# Shaping a minibinder against an acyl carrier protein

The target is an acyl carrier protein from Hymenobacteraceae, one of a family that carries growing acyl chains during fatty acid synthesis.

Target sequence: MVTATAPSIAQKVVHIISRIKRIQPNRLRVTSQLHKELGFDTADVVDIILALEKRFKIVIPDEVPLNTVGDFVEYVSIHSKN

Starting binder, a helical protein of 71 residues: SPEERQELYRAALEVARTASQLLDASDSPADRAHLESLIEEGKEYVRNFDAEAMRPALEKYRREVEEVRRR

The two are predicted to dock like this:
């Protein structure tokens, strides 16, 4: 028997952020504050935006509010086919 | 001003996005290295925001990315 479990959008987003910032995935929750808790600066956010756009073939415009990890997950979930 | 800061951020993000797309499409190691350097330069402008310095630097940055696109 083979159990195949596709990673969720949330898992994929967390993995990308984890790789870019070298943060263990278990520290990255949908409620995690990008600036206040994780210490990301604006350049870090740009890195993440570009990586997500590449991975999911989407555009994340500058007017999208990005304050938490969950904000990334929500946007990608709405605008991506996976 | 907050509006000017957002405008410059949007412009910088747009140029960085173009450079990243060109990087993905490029087979040239020299072009890839150049584009990687341009992306890092653009992030430094965003990190060290100063509207007076950033506006002319962003125009130069935009021009340099466009030159790679045309090659």
């Amino acid at each position: 028997m083979v159990t195949a479990t596709a990673p969720s959008i949330a898992q994929k987003v967390v993995h990308i952020i984890s790789r870019i910032k070298r943060i263990q995935p278990n520290r990255l929750r949908v409620t995690s504050q990008l600036h206040k808790e994780l210490g990301f600066d604006t350049a870090d956010v740009v890195d993440i935006i570009l990586a997500l756009e590449k991975r999911f073939k989407i555009v994340i415009p500058d007017e999208v509010p990005l304050n938490t990890v969950g904000d990334f997950v929500e946007y990608v979930s709405i605008h991506s086919k996976n | 001003s907050p509006e000017e800061r957002q405008e410059l951020y949007r412009a910088a993000l747009e140029v960085a996005r173009t450079a990243s797309q060109l990087l993905d499409a490029s087979d040239s190691p020299a072009d890839r290295a150049h584009l990687e350097s341009l992306i890092e330069e653009g992030k430094e402008y965003v990190r060290n925001f100063d509207a007076e310095a950033m506006r002319p630097a962003l125009e130069k940055y935009r021009r340099e990315v466009e030159e790679v696109r045309r090659r």

The target's site includes the helical residues T42, A43, V45, V46, D47, I49, L50, E53 and K54, and the loop residues D41, V59, I60, P61 and D62. It thus mixes hydrophobic side chains with mostly acidic charged ones.

All structures and binding changes here are computed predictions, and none has been confirmed by measurement. Each step makes replacements in the baseline, the best binder so far.

## 1. R47Y

Binder R47, on helix 2, lies against target D41 and A43 and forms a salt bridge with D41. The predicted effect of R47Y on binding is strongly negative.

The variant cannot be placed reliably on the target, so its contacts are unknown. Tyrosine is uncharged, making loss of the salt bridge the likely cause. R47 stays.

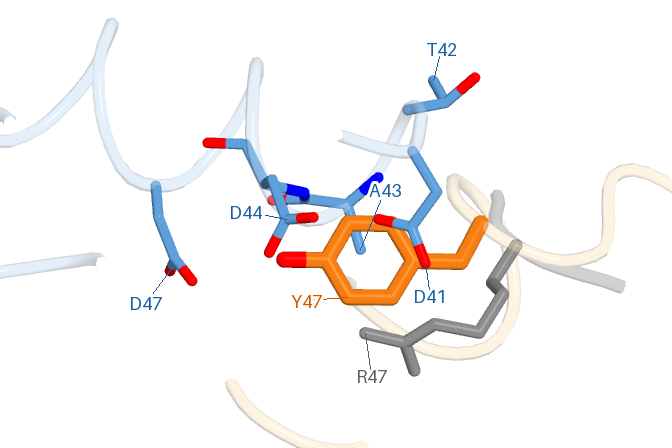
R47Y laid onto the baseline's pose, with the old side chain gray, the new one orange, and target D41, T42, A43, D44 and D47 blue. Here and below, any dashes link polar atoms that lie close in one sampled model; the description keeps to bonds found in a majority of the models.

## 2. K43V

Binder K43, a turn away on helix 2, touches target A43 and pairs its charge with target D47. The K43V variant shows greatly reduced predicted binding.

No dependable bound structure emerges. Valine has neither the reach nor the charge of lysine, and presumably leaves the aspartate without a partner. K43 is kept.

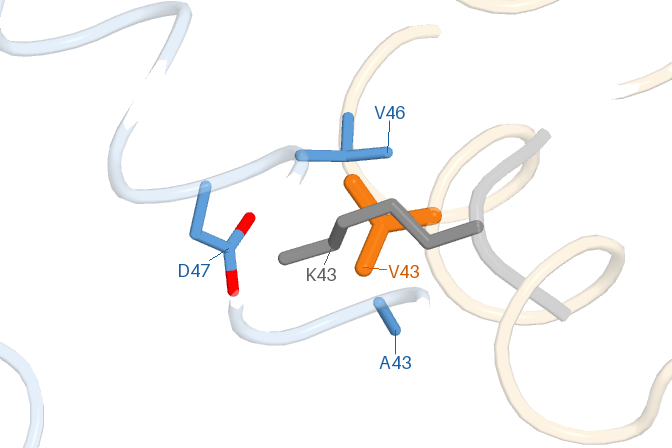
K43V beside target A43, V46 and D47.

## 3. V46T

Binder V46, on helix 2, rests against target T42. Benchmarked against the baseline, V46T ranks about equally for predicted binding.

The threonine hydrogen-bonds to target T42 and touches target V46. Binder K43 also reaches target V46, while binder Y9 loses contact with target T42. Threonine is close to valine in size and shape, which probably explains the tolerance. The baseline keeps valine.

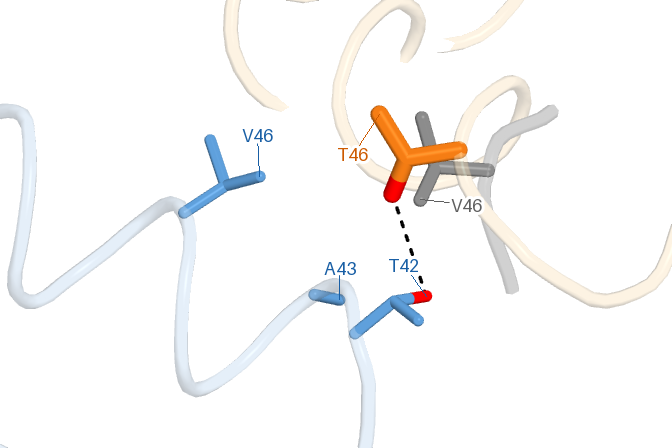
Binder V46T with target T42, A43 and V46.

## 4. R17K

Binder R17, on helix 1, lies against target E53, forms a salt bridge with it, and hydrogen-bonds to the backbone of target I60. The computed effect of R17K on binding is roughly neutral.

Lysine preserves these interactions and also touches target L50. Another long, positive side chain can apparently do the same job. With no clear gain, R17 remains.

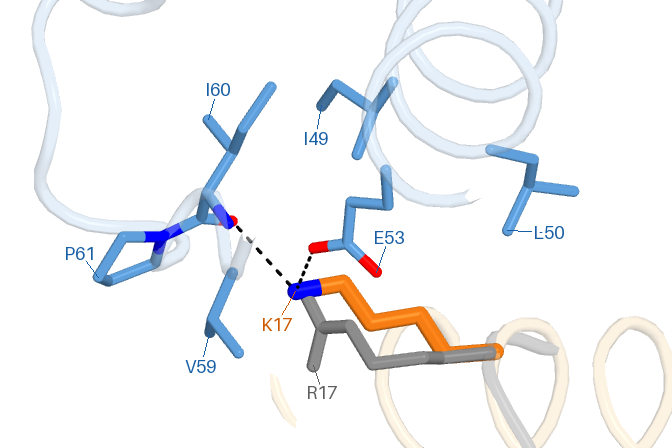
R17K near target L50, E53, V59 and I60.

## 5. Q6H/R10Y

On binder helix 1, Q6 hydrogen-bonds to target D62 and R10 leans on the same residue. The Q6H/R10Y variant shows reduced predicted binding.

Binder Y10 still touches target D62, but H6 makes no lasting contact. Binder Y9 also parts from target D62, and binder K43 from target A43. The cost may come from the missing hydrogen bond or from less positive charge near the aspartate, but the replacements cannot be judged separately. Neither is kept.

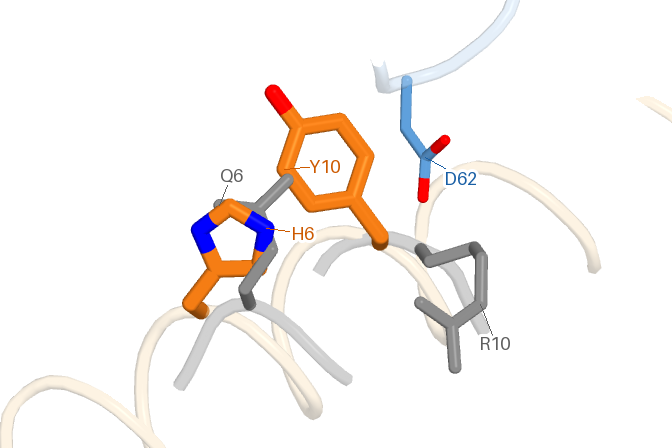
Q6H/R10Y with target D62.

## 6. V46H

This step returns to binder V46, the neighbor of target T42. Benchmarked against the baseline, V46H ranks far lower for predicted binding.

Histidine touches target T42, A43 and V46, so the contacts alone do not explain the drop. Since threonine is tolerated, the ring's bulk is a likelier problem than polarity as such. Valine stays.

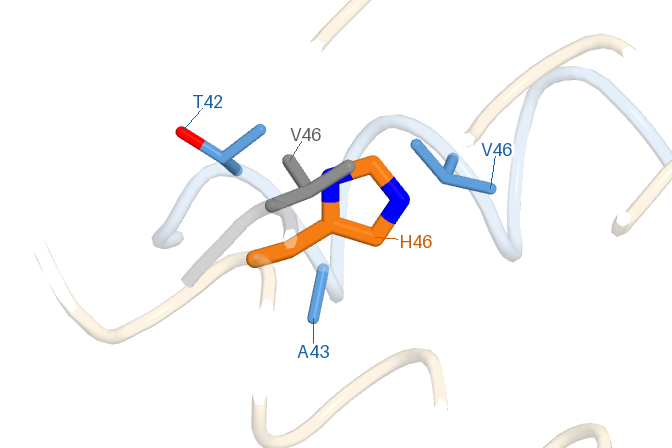
Binder V46H with target T42, A43 and V46.

## 7. A16I

Binder A16, on helix 1, only grazes target L50. The predicted effect of A16I on binding is positive.

Isoleucine reaches target V46, and binder R17 gains contact with target L50. The larger nonpolar side chain probably covers hydrophobic surface that alanine leaves open. A16I enters the baseline.

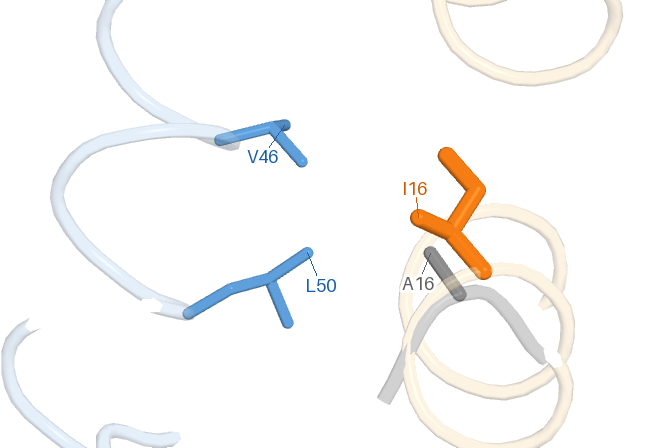
A16I near target V46 and L50.

## 8. I16M

Binder I16 now sits against target V46. The I16M variant shows improved predicted binding.

Methionine touches the same valine. Elsewhere, binder L13 gains contact with target D62, binder Q6 loses a hydrogen bond to that residue's backbone, and binder R17 leaves target L50. These shifts offer no clear explanation, though a flexible, unbranched side chain may fit the surface more easily. M16 is carried forward.

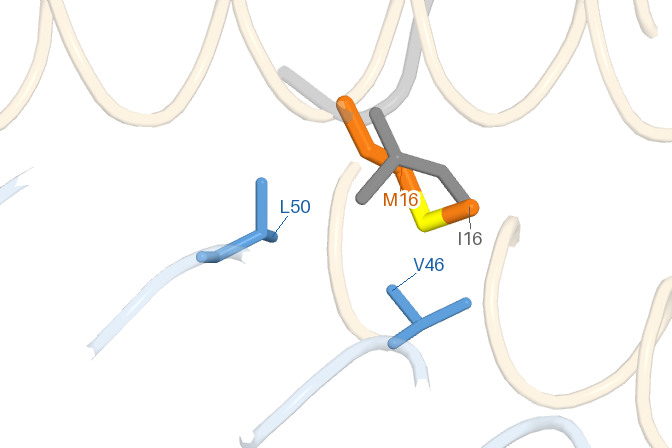
I16M near target V46 and L50.

## 9. K43H

Binder K43 touches target A43 and forms the salt bridge with target D47. Benchmarked against the baseline, K43H ranks far lower for computed binding.

The bound arrangement is too uncertain to read. Histidine is polar, but shorter than lysine and mostly uncharged at neutral pH. Together with K43V, this suggests that the position needs a positive charge with enough reach. K43 stays.

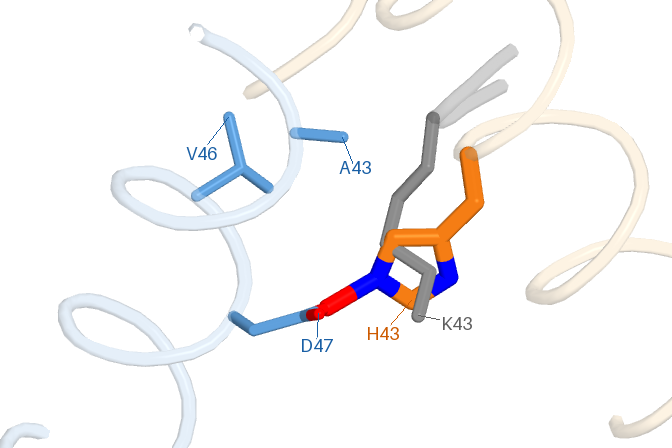
K43H beside target A43, V46 and D47.

## 10. A53V

Binder A53, on helix 3, has no consistent contact with the target. The predicted effect of A53V on binding is essentially neutral.

Valine does not engage the target either, although binder Q6 regains a hydrogen bond to the backbone of target D62. The position is probably too far from the interface for this small change to matter. A53 is retained.

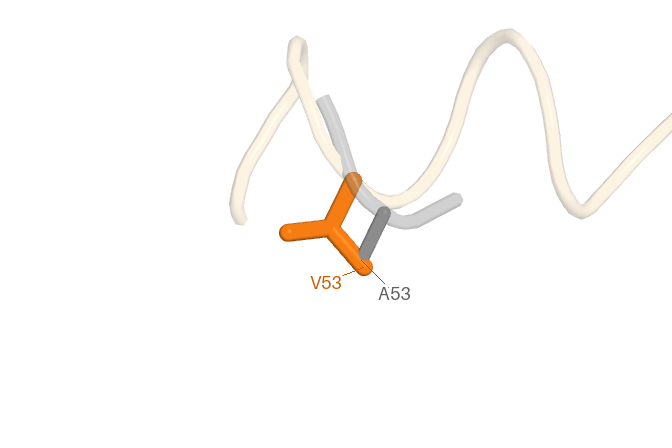
A53V, with no target residue close enough to draw.

## 11. R17H

Binder R17 links the carboxylate of target E53 with the backbone of target I60. The R17H variant shows sharply reduced predicted binding.

Histidine touches target L50 and E53 and hydrogen-bonds to E53, but the salt bridge and the bond to the backbone are gone. Lysine keeps both, so length and charge seem to matter more than simple contact. The baseline is unchanged.

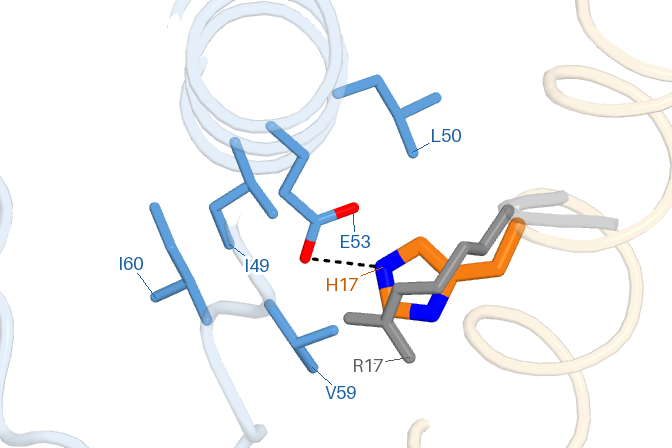
R17H near target L50, E53, V59 and I60.

## 12. Y9Q/R17E

Binder Y9, on helix 1, lies across target T42, V46 and D62, while binder R17 engages target E53 and I60. Benchmarked against the baseline, Y9Q/R17E ranks far lower for predicted binding.

No reliable complex is obtained. Glutamate would be expected to repel target E53, and glutamine gives up the ring's broad packing surface. This step cannot show how much each contributes, and both are dropped.

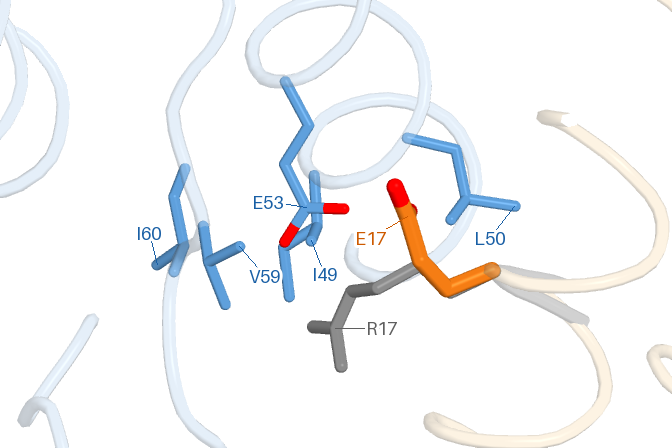
R17E laid onto the baseline's pose, with target I49, L50, E53, V59 and I60.

## 13. R17Y

Here only binder R17, the partner of target E53 and I60, is replaced. The computed effect of R17Y on binding is strongly negative.

The variant's position on the target is uncertain. Tyrosine can donate a hydrogen bond but, like histidine, probably cannot stand in for a flexible, positive side chain. R17 remains.

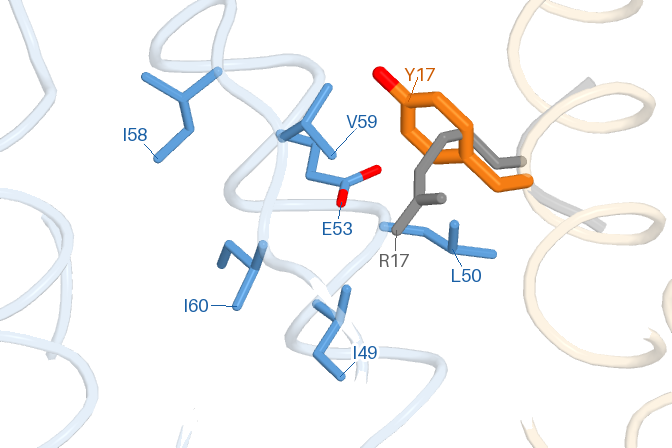
R17Y laid onto the baseline's pose, near target L50, E53, I58, V59 and I60.

## 14. Y9W

The ring of binder Y9 contacts target T42, V46 and D62. The Y9W variant shows little change in predicted binding.

Tryptophan keeps target T42 and V46 and trades D62 for I49, while binder L13 shifts from target V46 to I49. Either aromatic ring seems able to cover this patch. The baseline keeps tyrosine.

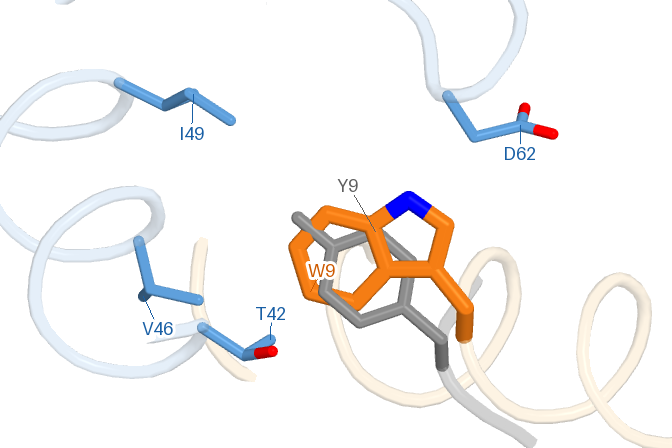
Y9W with target T42, V46, I49 and D62.

## 15. D24E/E36A

Binder D24, on helix 1, touches target K54 and forms a salt bridge with it. Binder E36, on helix 2, makes no persistent target contact. Benchmarked against the baseline, D24E/E36A ranks higher for predicted binding.

Binder E24 still touches target K54, though without the salt bridge, and A36 stays out of contact, so the contacts do not explain the gain. Removing a negative charge may help against an acidic site, or the longer glutamate may fit better, but neither replacement is tested alone. Both join the baseline.

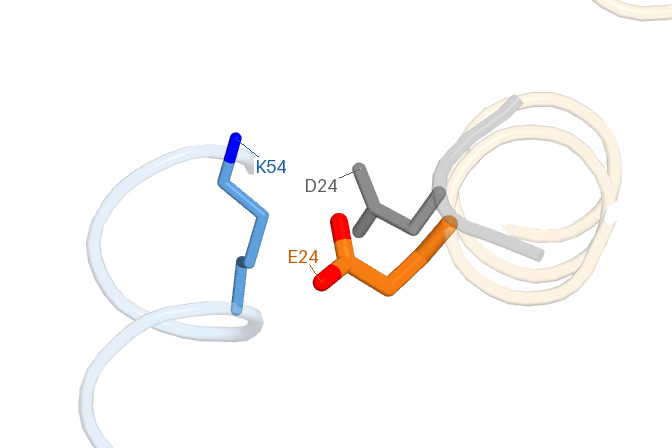
D24E beside target K54.

## 16. L13K

Binder L13, on helix 1, nestles against target V46, I49 and D62. The predicted effect of L13K on binding is strongly negative.

Lysine keeps target V46 and forms a salt bridge with D62, but loses I49. Among other shifts, binder Q6 and Y9 both let go of target D62. The new ion pair probably cannot repay the cost of placing a charge on hydrophobic surface and disturbing its neighbors. L13 stays.

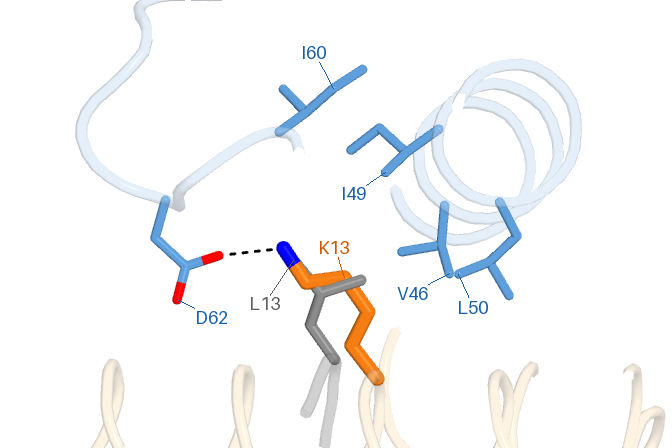
L13K with target V46, I49, L50, I60 and D62.

## What the target wants

The best design is the baseline from step 15. It carries A16M/D24E/E36A and ranks far above the start for predicted binding.

Final sequence: SPEERQELYRAALEVMRTASQLLEASDSPADRAHLASLIEEGKEYVRNFDAEAMRPALEKYRREVEEVRRR

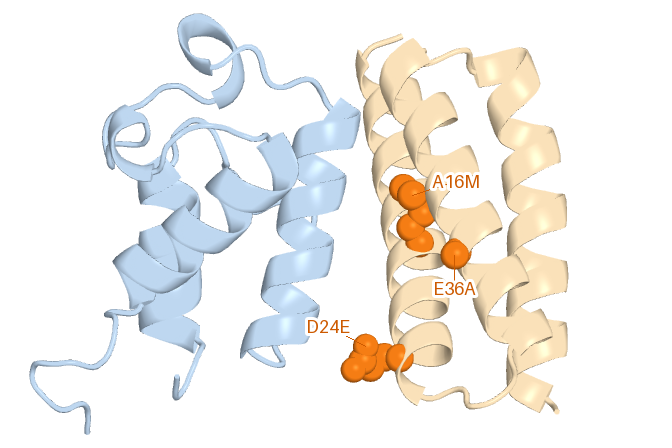
The final complex, with the target pale blue, the binder pale orange, and the side chains changed by A16M/D24E/E36A as orange spheres.

The predictions favor long, positive side chains facing the target's acids: binder R47 at D41, binder K43 at D47, and arginine or lysine at binder position 17, reaching both E53 and the I60 backbone.

Around target T42, V46 and I49, they favor well-fitted, largely nonpolar packing. On the binder this means tyrosine or tryptophan at 9, leucine at 13, and a compact valine or threonine at 46. At 16, methionine ranks above isoleucine, and isoleucine above alanine. Binder Q6 and R10 near target D62, and E24 with A36, are favored only on the evidence of paired replacements.

The predictions argue against removing the positive charge at binder positions 17, 43 or 47, putting a bulky ring at 46, or introducing a charge at 13, even one that forms a salt bridge.